Mutational analysis of a nanobody designed against a signal peptide-containing protein

Target, a signal peptide-containing protein: MKLKILTLTISTLMLLGGCTKQAEPEAAEVDYKAQFEESDRKIGEFLDQLDNPNTPQDVKVKILCHDYPEVYKTQYMPALIKISPKPYTEEKLLSDLKSATDYYKDAFGIKCNQ

Starting nanobody (VHH), numbered sequentially along the chain: DVQLVESGGGLVQPGGSLRLSCAASGFTVNYYAMGWFRQAPGKEREFIGAISLFSDNTYYAVSEKGRFTISRDNSKNTLYLQMNSLRPEDTAVYYCAASPALIRRLVRENVDYWGQGTLVTVSS

Here is the predicted structure of the unmutated complex.
């Protein structure tokens, strides 16, 4: 008895998956995973510059007081809230940003409200 | 329930290598920023490095660059720390950590979940 014969006769193109729209649900879909990955990479570059002892102080001030918070608030945090399986709040995530930037501000003696 | 369980610690000679594992349950490892911390005797728990949510972007403490590598295997739901060129100063309890906001230089207060730790002893 040849069980193999039954298997081979169905060598099928099985998954006719695609009668859905393949779907472009709206005209301008935001790819929050891509936005998260790009903003995370930018933040990594900021941190690399902050950790480099040769980075000028004025560059560190610009990063800590403007660029890092800007990318975090406008790109990283909104994307994270959308993609996370846990319901993180803006309040929690802004507190995390403050903790991260305060570490460097304290180390470098930087105050942003100048 | 979220659990992080470290393993792979032990005794190693100076210049040696170890790979630590952190098995995660109760979540998918690429849904959290995950990282490694360590605590030497009599010292505060310190950051080693992290791997980002949904990507393989990694960041390391400056002192650890070039010796330690963080990776993850989503099929095993596991985070790894490869440690090379080990020194006696690397003797510590090593902890796995998870947080959506585990962005570098995070203090301990920003970690949502900790493992129990695994001891690494570097000694001749």
């Amino acid at each position: 008895m040849k069980l193999k014969i039954l298997t081979l006769t169905i060598s099928t193109l099985m998954l006719l998956g695609g009668c859905t729209k393949q779907a472009e649900p709206e005209a301008a879909e935001v790819d929050y995973k891509a936005q998260f990955e790009e903003s995370d990479r930018k933040i990594g570059e900021f941190l690399d510059q902050l950790d480099n002892p040769n980075t000028p102080q004025d560059v560190k001030v610009k990063i800590l007081c403007h660029d890092y918070p800007e990318v975090y608030k406008t790109q990283y945090m909104p994307a994270l809230i959308k993609i996370s399986p846990k319901p993180y709040t803006e309040e929690k995530l802004l507190s995390d940003l403050k903790s991260a930037t305060d570490y460097y501000k304290d180390a470098f003696g930087i105050k942003c409200n100048q | 329930d979220v659990q992080l369980v470290e393993s792979g610690g032990g005794l190693v000679q100076p210049g040696g290598s170890l790979r630590l594992s952190c098995a995660a349950s109760g979540f998918t490892v690429n849904y959290y920023a995950m990282g490694w911390f360590r605590q030497a005797p009599g010292k505060e728990r310190e950051f080693i490095g992290a791997i980002s949510l949904f990507s393989d972007n990694t960041y390391y403490a400056v002192s650890e660059k070039g010796r330690f590598t963080i990776s993850r295997d989503n099929s095993k739901n596991t985070l790894y720390l490869q440690m090379n060129s080990l020194r006696p100063e690397d003797t510590a309890v090593y902890y796995c950590a998870a947080s959506p906001a585990l962005i570098r230089r995070l203090v301990r207060e920003n970690v949502d979940y900790w493992g129990q730790g695994t001891l690494v002893t570097v000694s001749s």

All structures and effects on binding described here are computational estimates, and none has been tested by experiment.

The N110Q mutation, in CDR3 of the nanobody, is predicted to impair binding. N110 rests against target D96, whereas the mutant cannot be placed reliably on the target. Glutamine keeps the amide and adds a methylene, so the extra length may fit poorly, but the cause is unresolved. The starting design remains the parent, meaning the best design so far and the basis of the next mutant.

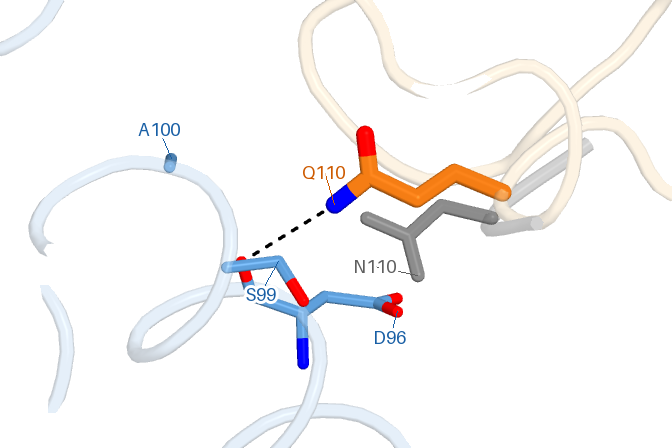
N110Q near target D96, S99 and A100, with the old side chain in gray, the new one in orange and target residues in blue. Here and below, any dashes link polar atoms that lie close in one sampled model; a bond that most other predictions lack is treated as absent in the text.

The double mutant Y31R/F54R comes out behind in the prediction. In the parent, Y31 of CDR1 lies against target P85, and F54 of CDR2 against target F36 and I83. The mutant has no dependable binding geometry. Charged arginines are plausibly poor partners for these nonpolar residues, although the two mutations cannot be judged separately. Neither is retained.

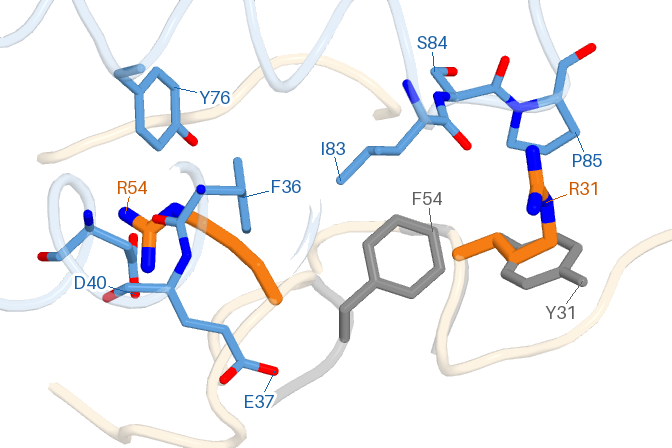
F54R and Y31R superimposed on the parent's pose, near target F36, I83 and P85.

With L102V, in CDR3, the modelled interaction gets stronger. L102 makes no consistent contact, but V102 nestles among target Y76, L80, Y88 and L93, and its backbone hydrogen-bonds to target D96. The shorter, branched side chain probably fits this hydrophobic pocket more easily. Nanobody F54 also shifts from target I83 to L80, S84 and P85, while nanobody L53 and P100 lose contact with target F36 and Y88, respectively. This mutant becomes the parent.

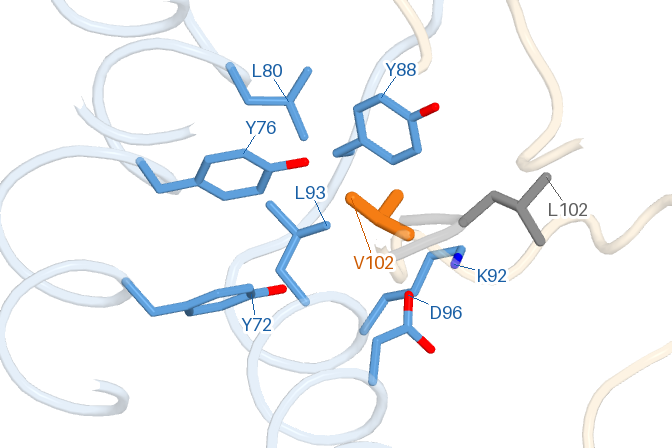
L102V among target Y76, L80, Y88, L93 and D96.

Combining L53H in CDR2 with P100E in CDR3 is predicted to be advantageous. The contacts do little to explain why. L53 grazes target Y88, and H53 only brushes target F36, Y76 and Y88. Nanobody position 100 keeps its backbone hydrogen bond to target K92. Nearby, nanobody R104 gains contact with target L47, and nanobody I103 leaves target D96. Both mutations are carried forward.

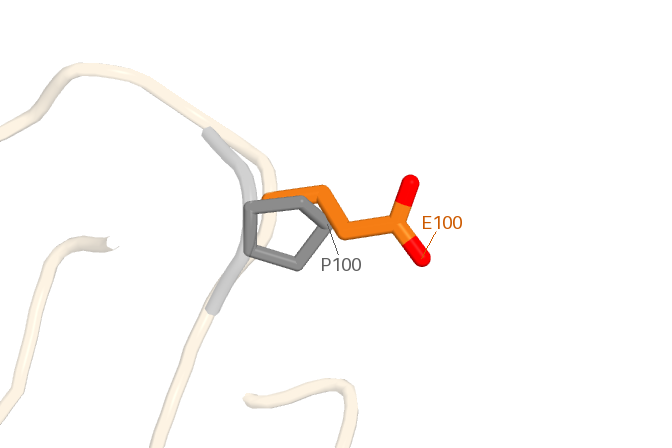
P100E, with no target residue close enough to be drawn.

Computed binding goes up with H53M/N57H, both in CDR2. M53 settles against target L80, where histidine made only glancing contacts in the area. H57 preserves the hydrogen bond from N57 to target D40 and also lies along target E37, D40 and R41. Elsewhere, nanobody F54 meets target F36, and target K86 gains a contact with nanobody Y32 and a salt bridge with E100. A flexible nonpolar chain and a broader polar ring may both improve the fit, and the pair enters the parent.

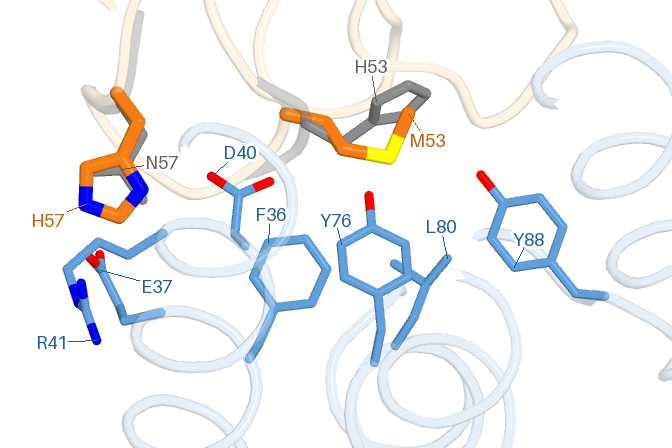
N57H and H53M with target F36, E37, D40, R41 and L80.

S52D/Y59W, in CDR2, is predicted to be severely damaging. S52 hydrogen-bonds to target D40, and aspartate puts a like charge there instead. Y59 lies against target L47 and D48 and hydrogen-bonds to D51 and the L47 backbone, whereas W59 merely skims D51. Charge repulsion and loss of the tyrosine hydroxyl are both likely costs. The parent is unchanged.

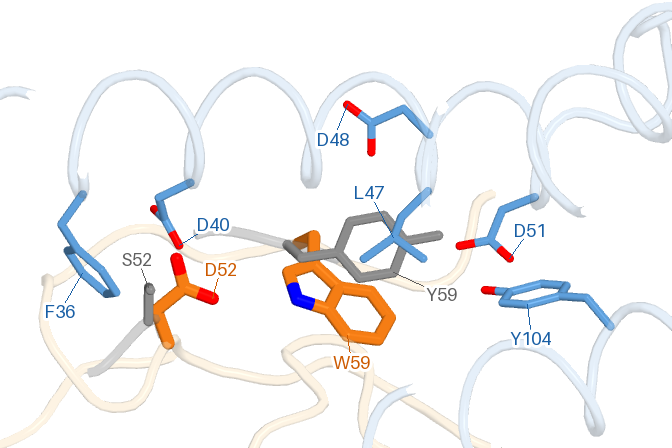
Y59W and S52D with target D40, L47, D48 and D51.

For Y31E in CDR1 with R105N in CDR3, the modelled interaction gets weaker. E31 keeps the tyrosine's contacts with target P85 and K86. N105 gives up the arginine's salt bridge to target D51 and contact with Y103, instead touching target L47, A100 and Y104 and hydrogen-bonding to the A100 backbone. Nanobody Y32 and M53 also lose their contacts. The gains apparently fail to offset the losses, and the pair is dropped.

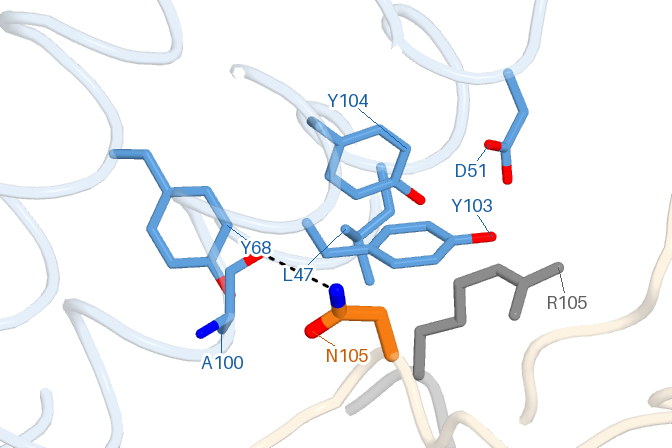
R105N with target L47, D51, A100, Y103 and Y104.

The Y31R/S55W mutant falls far behind the parent in the prediction. R31 replaces the tyrosine's contacts on the target's P85–K86 loop with a positive charge close to K86. In CDR2, W55 reaches target F36 and I83 but forfeits the serine's hydrogen bond to D40, and nanobody S52 loses its own bond to D40. The added hydrophobic contact seems insufficient to pay for the repulsion and lost hydrogen bonds.

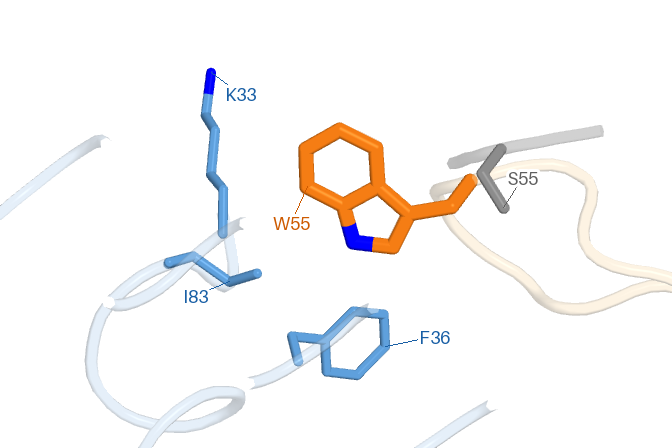
S55W near target K33, F36 and I83, with the parent superimposed on the mutant's pose.

Computed binding drops sharply with F54H/S55R. In the current parent, F54 is surrounded by target F36, L80, I83, S84 and P85, and S55 hydrogen-bonds to target D40. No trustworthy arrangement emerges for the mutant, so any explanation is tentative. Histidine may be too polar for the phenylalanine's site, and arginine too bulky for the serine's, despite the nearby acid.

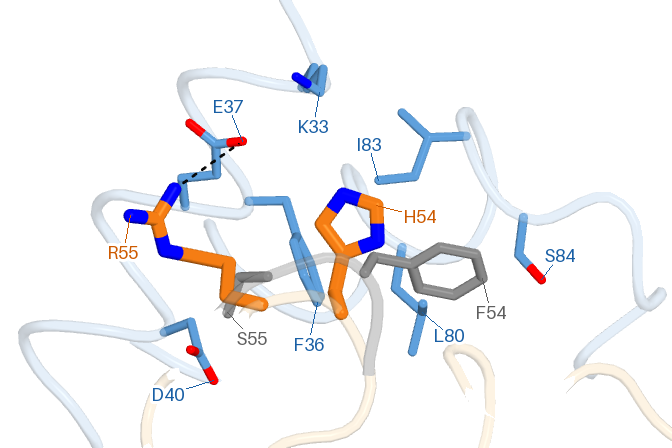
F54H and S55R with target F36, E37, D40, L80 and I83.

H57S alone is predicted to impair binding greatly. The histidine spans target E37, D40 and R41 and hydrogen-bonds to D40, which serine scarcely reaches. Because this is a single mutation, the effect can be assigned to nanobody position 57. A polar group appears to be insufficient here unless the side chain is large enough to meet the target helix.

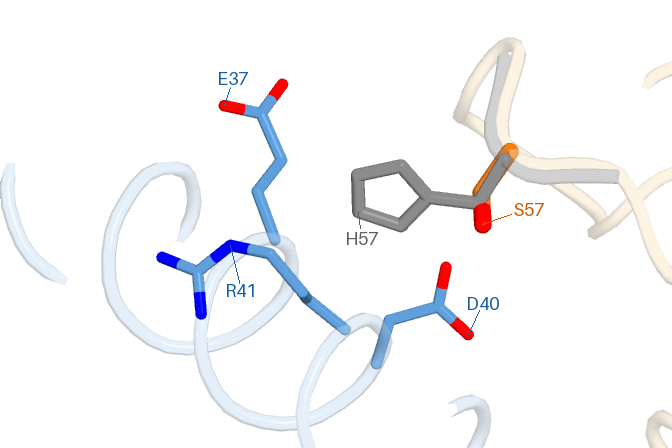
H57S beside target E37, D40 and R41.

With Y31D/F54G, the modelled interaction becomes much weaker. D31 leaves target P85 and only brushes K86 and Y88. Glycine removes the ring that occupied the patch around target F36, L80 and I83, leaving faint contact with F36 and E37. The salt bridge from nanobody E100 to target K86 also disappears. Lost aromatic surface is a likely cause, though its share at each position is unknown.

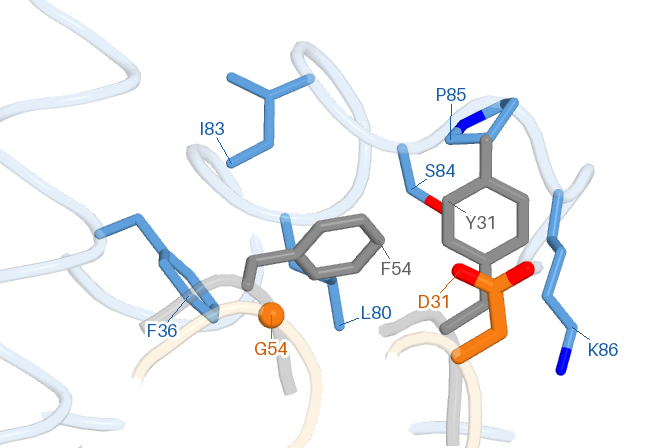
F54G and Y31D with target F36, L80, I83, P85 and K86.

H57N/R105P is predicted to be damaging. Asparagine, the starting residue at nanobody position 57, still touches and hydrogen-bonds to target D40 but does not cover E37 or R41. P105 sits against target A100, Y103 and Y104, yet cannot form the arginine's salt bridge to target D51. Both sites stay partly engaged, which may limit the cost, but the parent stands.

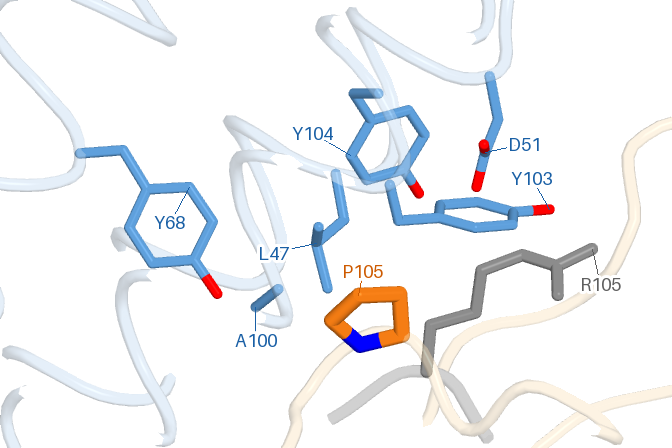
R105P with target D51, A100, Y103 and Y104.

The single CDR3 mutation A101Y lowers computed binding substantially. The alanine lies at the edge of contact with target K92 and D96. Tyrosine presses against D96, but nanobody Y59, over in CDR2, loses its contacts with target L47 and D48, including the hydrogen bond to the L47 backbone. This suggests that extra bulk at position 101 nudges the nanobody out of alignment elsewhere.

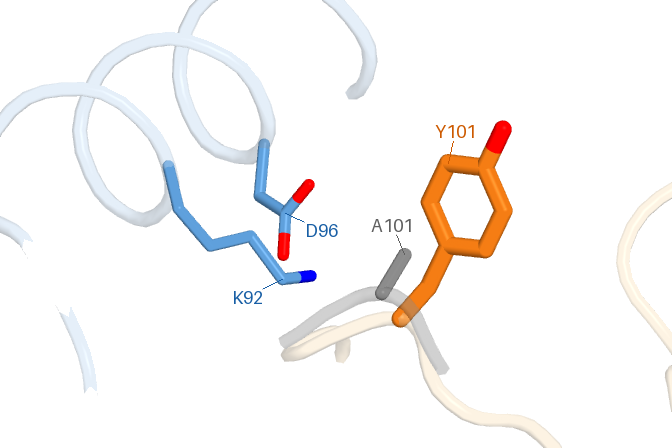
A101Y beside target K92 and D96.

F54P/A101L comes out far behind in the prediction. P54 retains target F36 and L80 but misses I83, S84 and P85, while L101 leans on target D96 more than alanine does. Nanobody R105 gains a salt bridge to target D48, but nanobody S52 loses its hydrogen bond to target D40, and Y32 and M53 disengage. Reduced coverage at position 54, a constrained backbone and crowding at position 101 could each contribute.

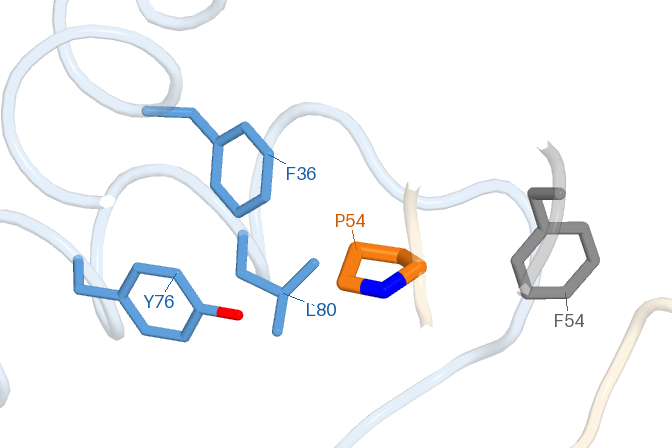
F54P near target F36, Y76 and L80, with the parent superimposed on the mutant's pose.

The paired prolines of M53P/R105P are predicted to be highly damaging. P53 loses the methionine's contact with target L80 and only grazes F36 and Y76. P105 touches target Y103 and Y104, without the salt bridge to D51. Nanobody Y31 and Y32 also part from target K86, and F54 from target I83, consistent with a disturbance that spreads beyond the mutated residues.

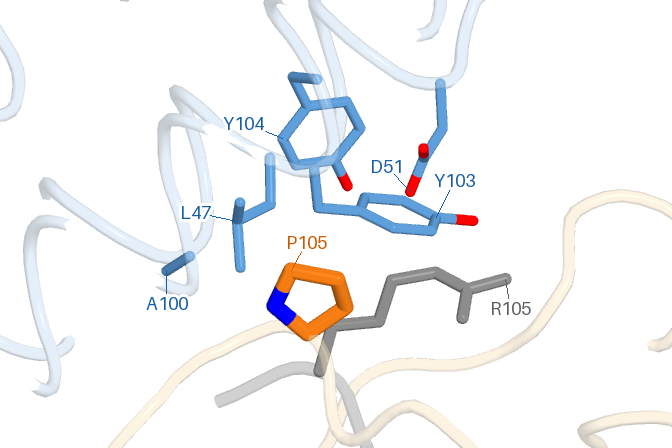
R105P near target L47, D51, Y103 and Y104.

H57N/E100P, which restores two starting residues, makes the modelled interaction considerably weaker. N57 keeps only the hydrogen bond to target D40. P100 loses both the salt bridge to target K86 and the backbone hydrogen bond to K92, leaving marginal contacts. Nanobody Y31 and Y32 lose K86 too, so the glutamate may help hold this lysine against CDR1, although the mutant does not isolate that effect.

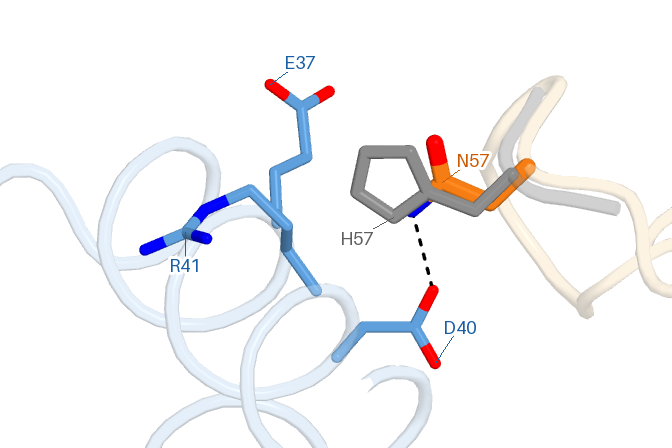
H57N beside target E37, D40 and R41.

Computed binding goes down steeply with Y59F/R105L. F59 still lies against target L47 but, lacking the hydroxyl, makes neither of the tyrosine's hydrogen bonds. L105 finds no lasting partner in place of target D51 and Y103. Nanobody E100 also loses its bonds to target K86 and K92. Both mutations take a polar partner away from target D51, which suggests that hydrophobic contact alone serves this area poorly.

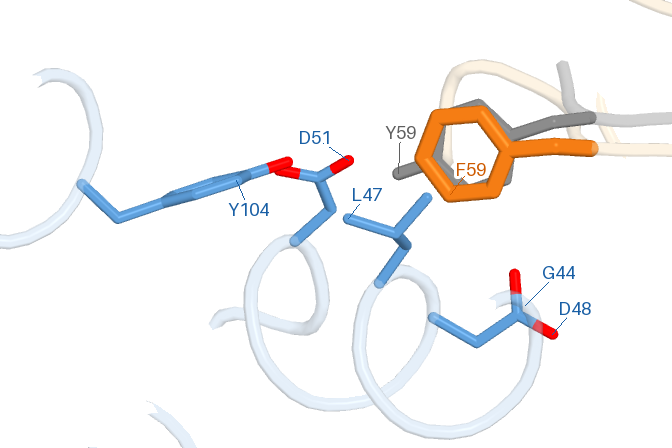
Y59F with target L47, D48, D51 and Y104.

In CDR2, F54G/H57N is predicted to impair binding markedly. Of the phenylalanine's broad contact, G54 preserves only a trace at target F36. N57 hydrogen-bonds to target D40 and the E37 backbone but no longer covers R41. Nanobody Y31 and Y32 separate from target K86, and M53 from target L80. The added hydrogen bond seems a poor exchange for the surface that the two rings supplied.

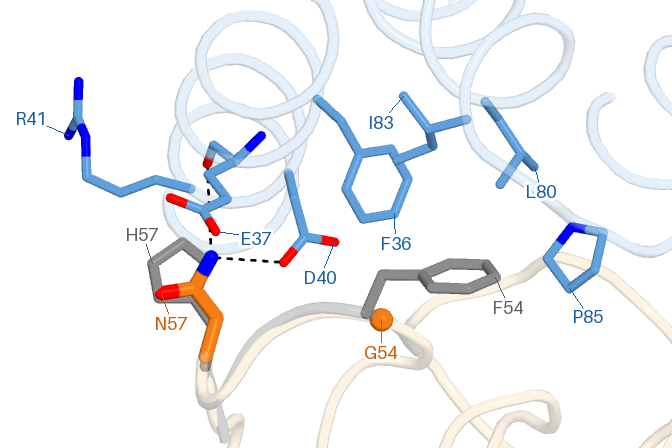
F54G and H57N with target F36, E37, D40, R41, L80 and I83.

Y59H in CDR2 with R104G in CDR3 trails the parent by a wide margin in the prediction. H59 keeps contact with target L47 and a hydrogen bond to D51, but loses D48 and the bond to the L47 backbone. Nanobody R104 lies against target D40 and L47, forming a salt bridge with D40 and a hydrogen bond to its backbone. Glycine offers only slight contact with target I43, L47 and Y68. Both the missing charge and the smaller ring may matter.

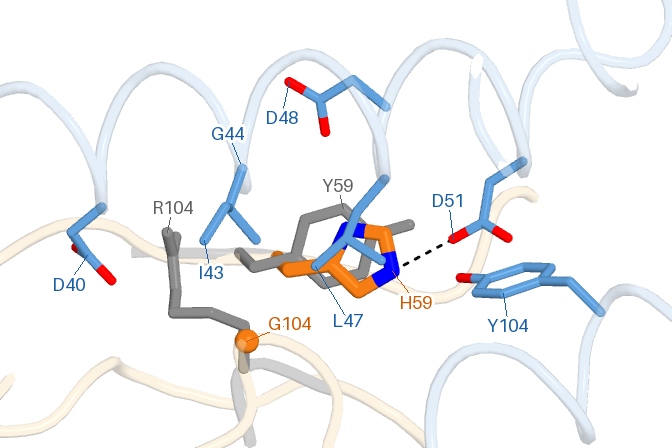
Y59H and R104G with target D40, I43, L47, D48 and D51.

The best design overall is the parent established by H53M/N57H. It differs from the start by L53M, N57H, P100E and L102V, is predicted to bind far better, and has a confidently modelled interface.

Final nanobody: DVQLVESGGGLVQPGGSLRLSCAASGFTVNYYAMGWFRQAPGKEREFIGAISMFSDHTYYAVSEKGRFTISRDNSKNTLYLQMNSLRPEDTAVYYCAASEAVIRRLVRENVDYWGQGTLVTVSS

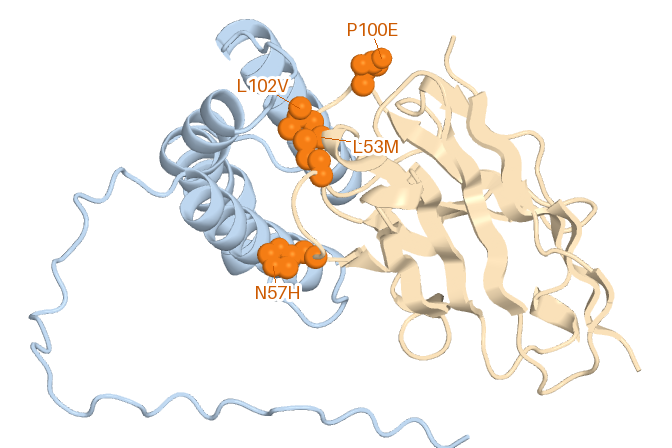
The final complex, with the target in pale blue, the nanobody in pale orange and side chains that differ from the start as orange spheres.

Against this target, the predictions favor a binder that fills the hydrophobic surface around target L80 while supplying polar partners to the acidic helix bearing D40 and D51. On the nonpolar side, they favor a compact valine at nanobody position 102, phenylalanine at 54 and methionine at 53. Target D40 is best served by the nanobody's small hydroxyl residues S52 and S55, the hydrogen-bonding ring of H57 and the positive charge of R104. Target D48 and D51 pair with nanobody Y59, R105 and framework K65, while target K86 suits an acidic E100 together with the aromatic Y31 and Y32.

Single mutations support the nanobody's V102, H57, small A101 and N110, whereas the other preferences are inferred from paired mutations and modelled contacts. The predictions argue against like charges beside target D40 or K86, bulk at nanobody positions 55 and 101, proline or glycine in place of contacting loop residues, and removal of the polar groups that engage target D51.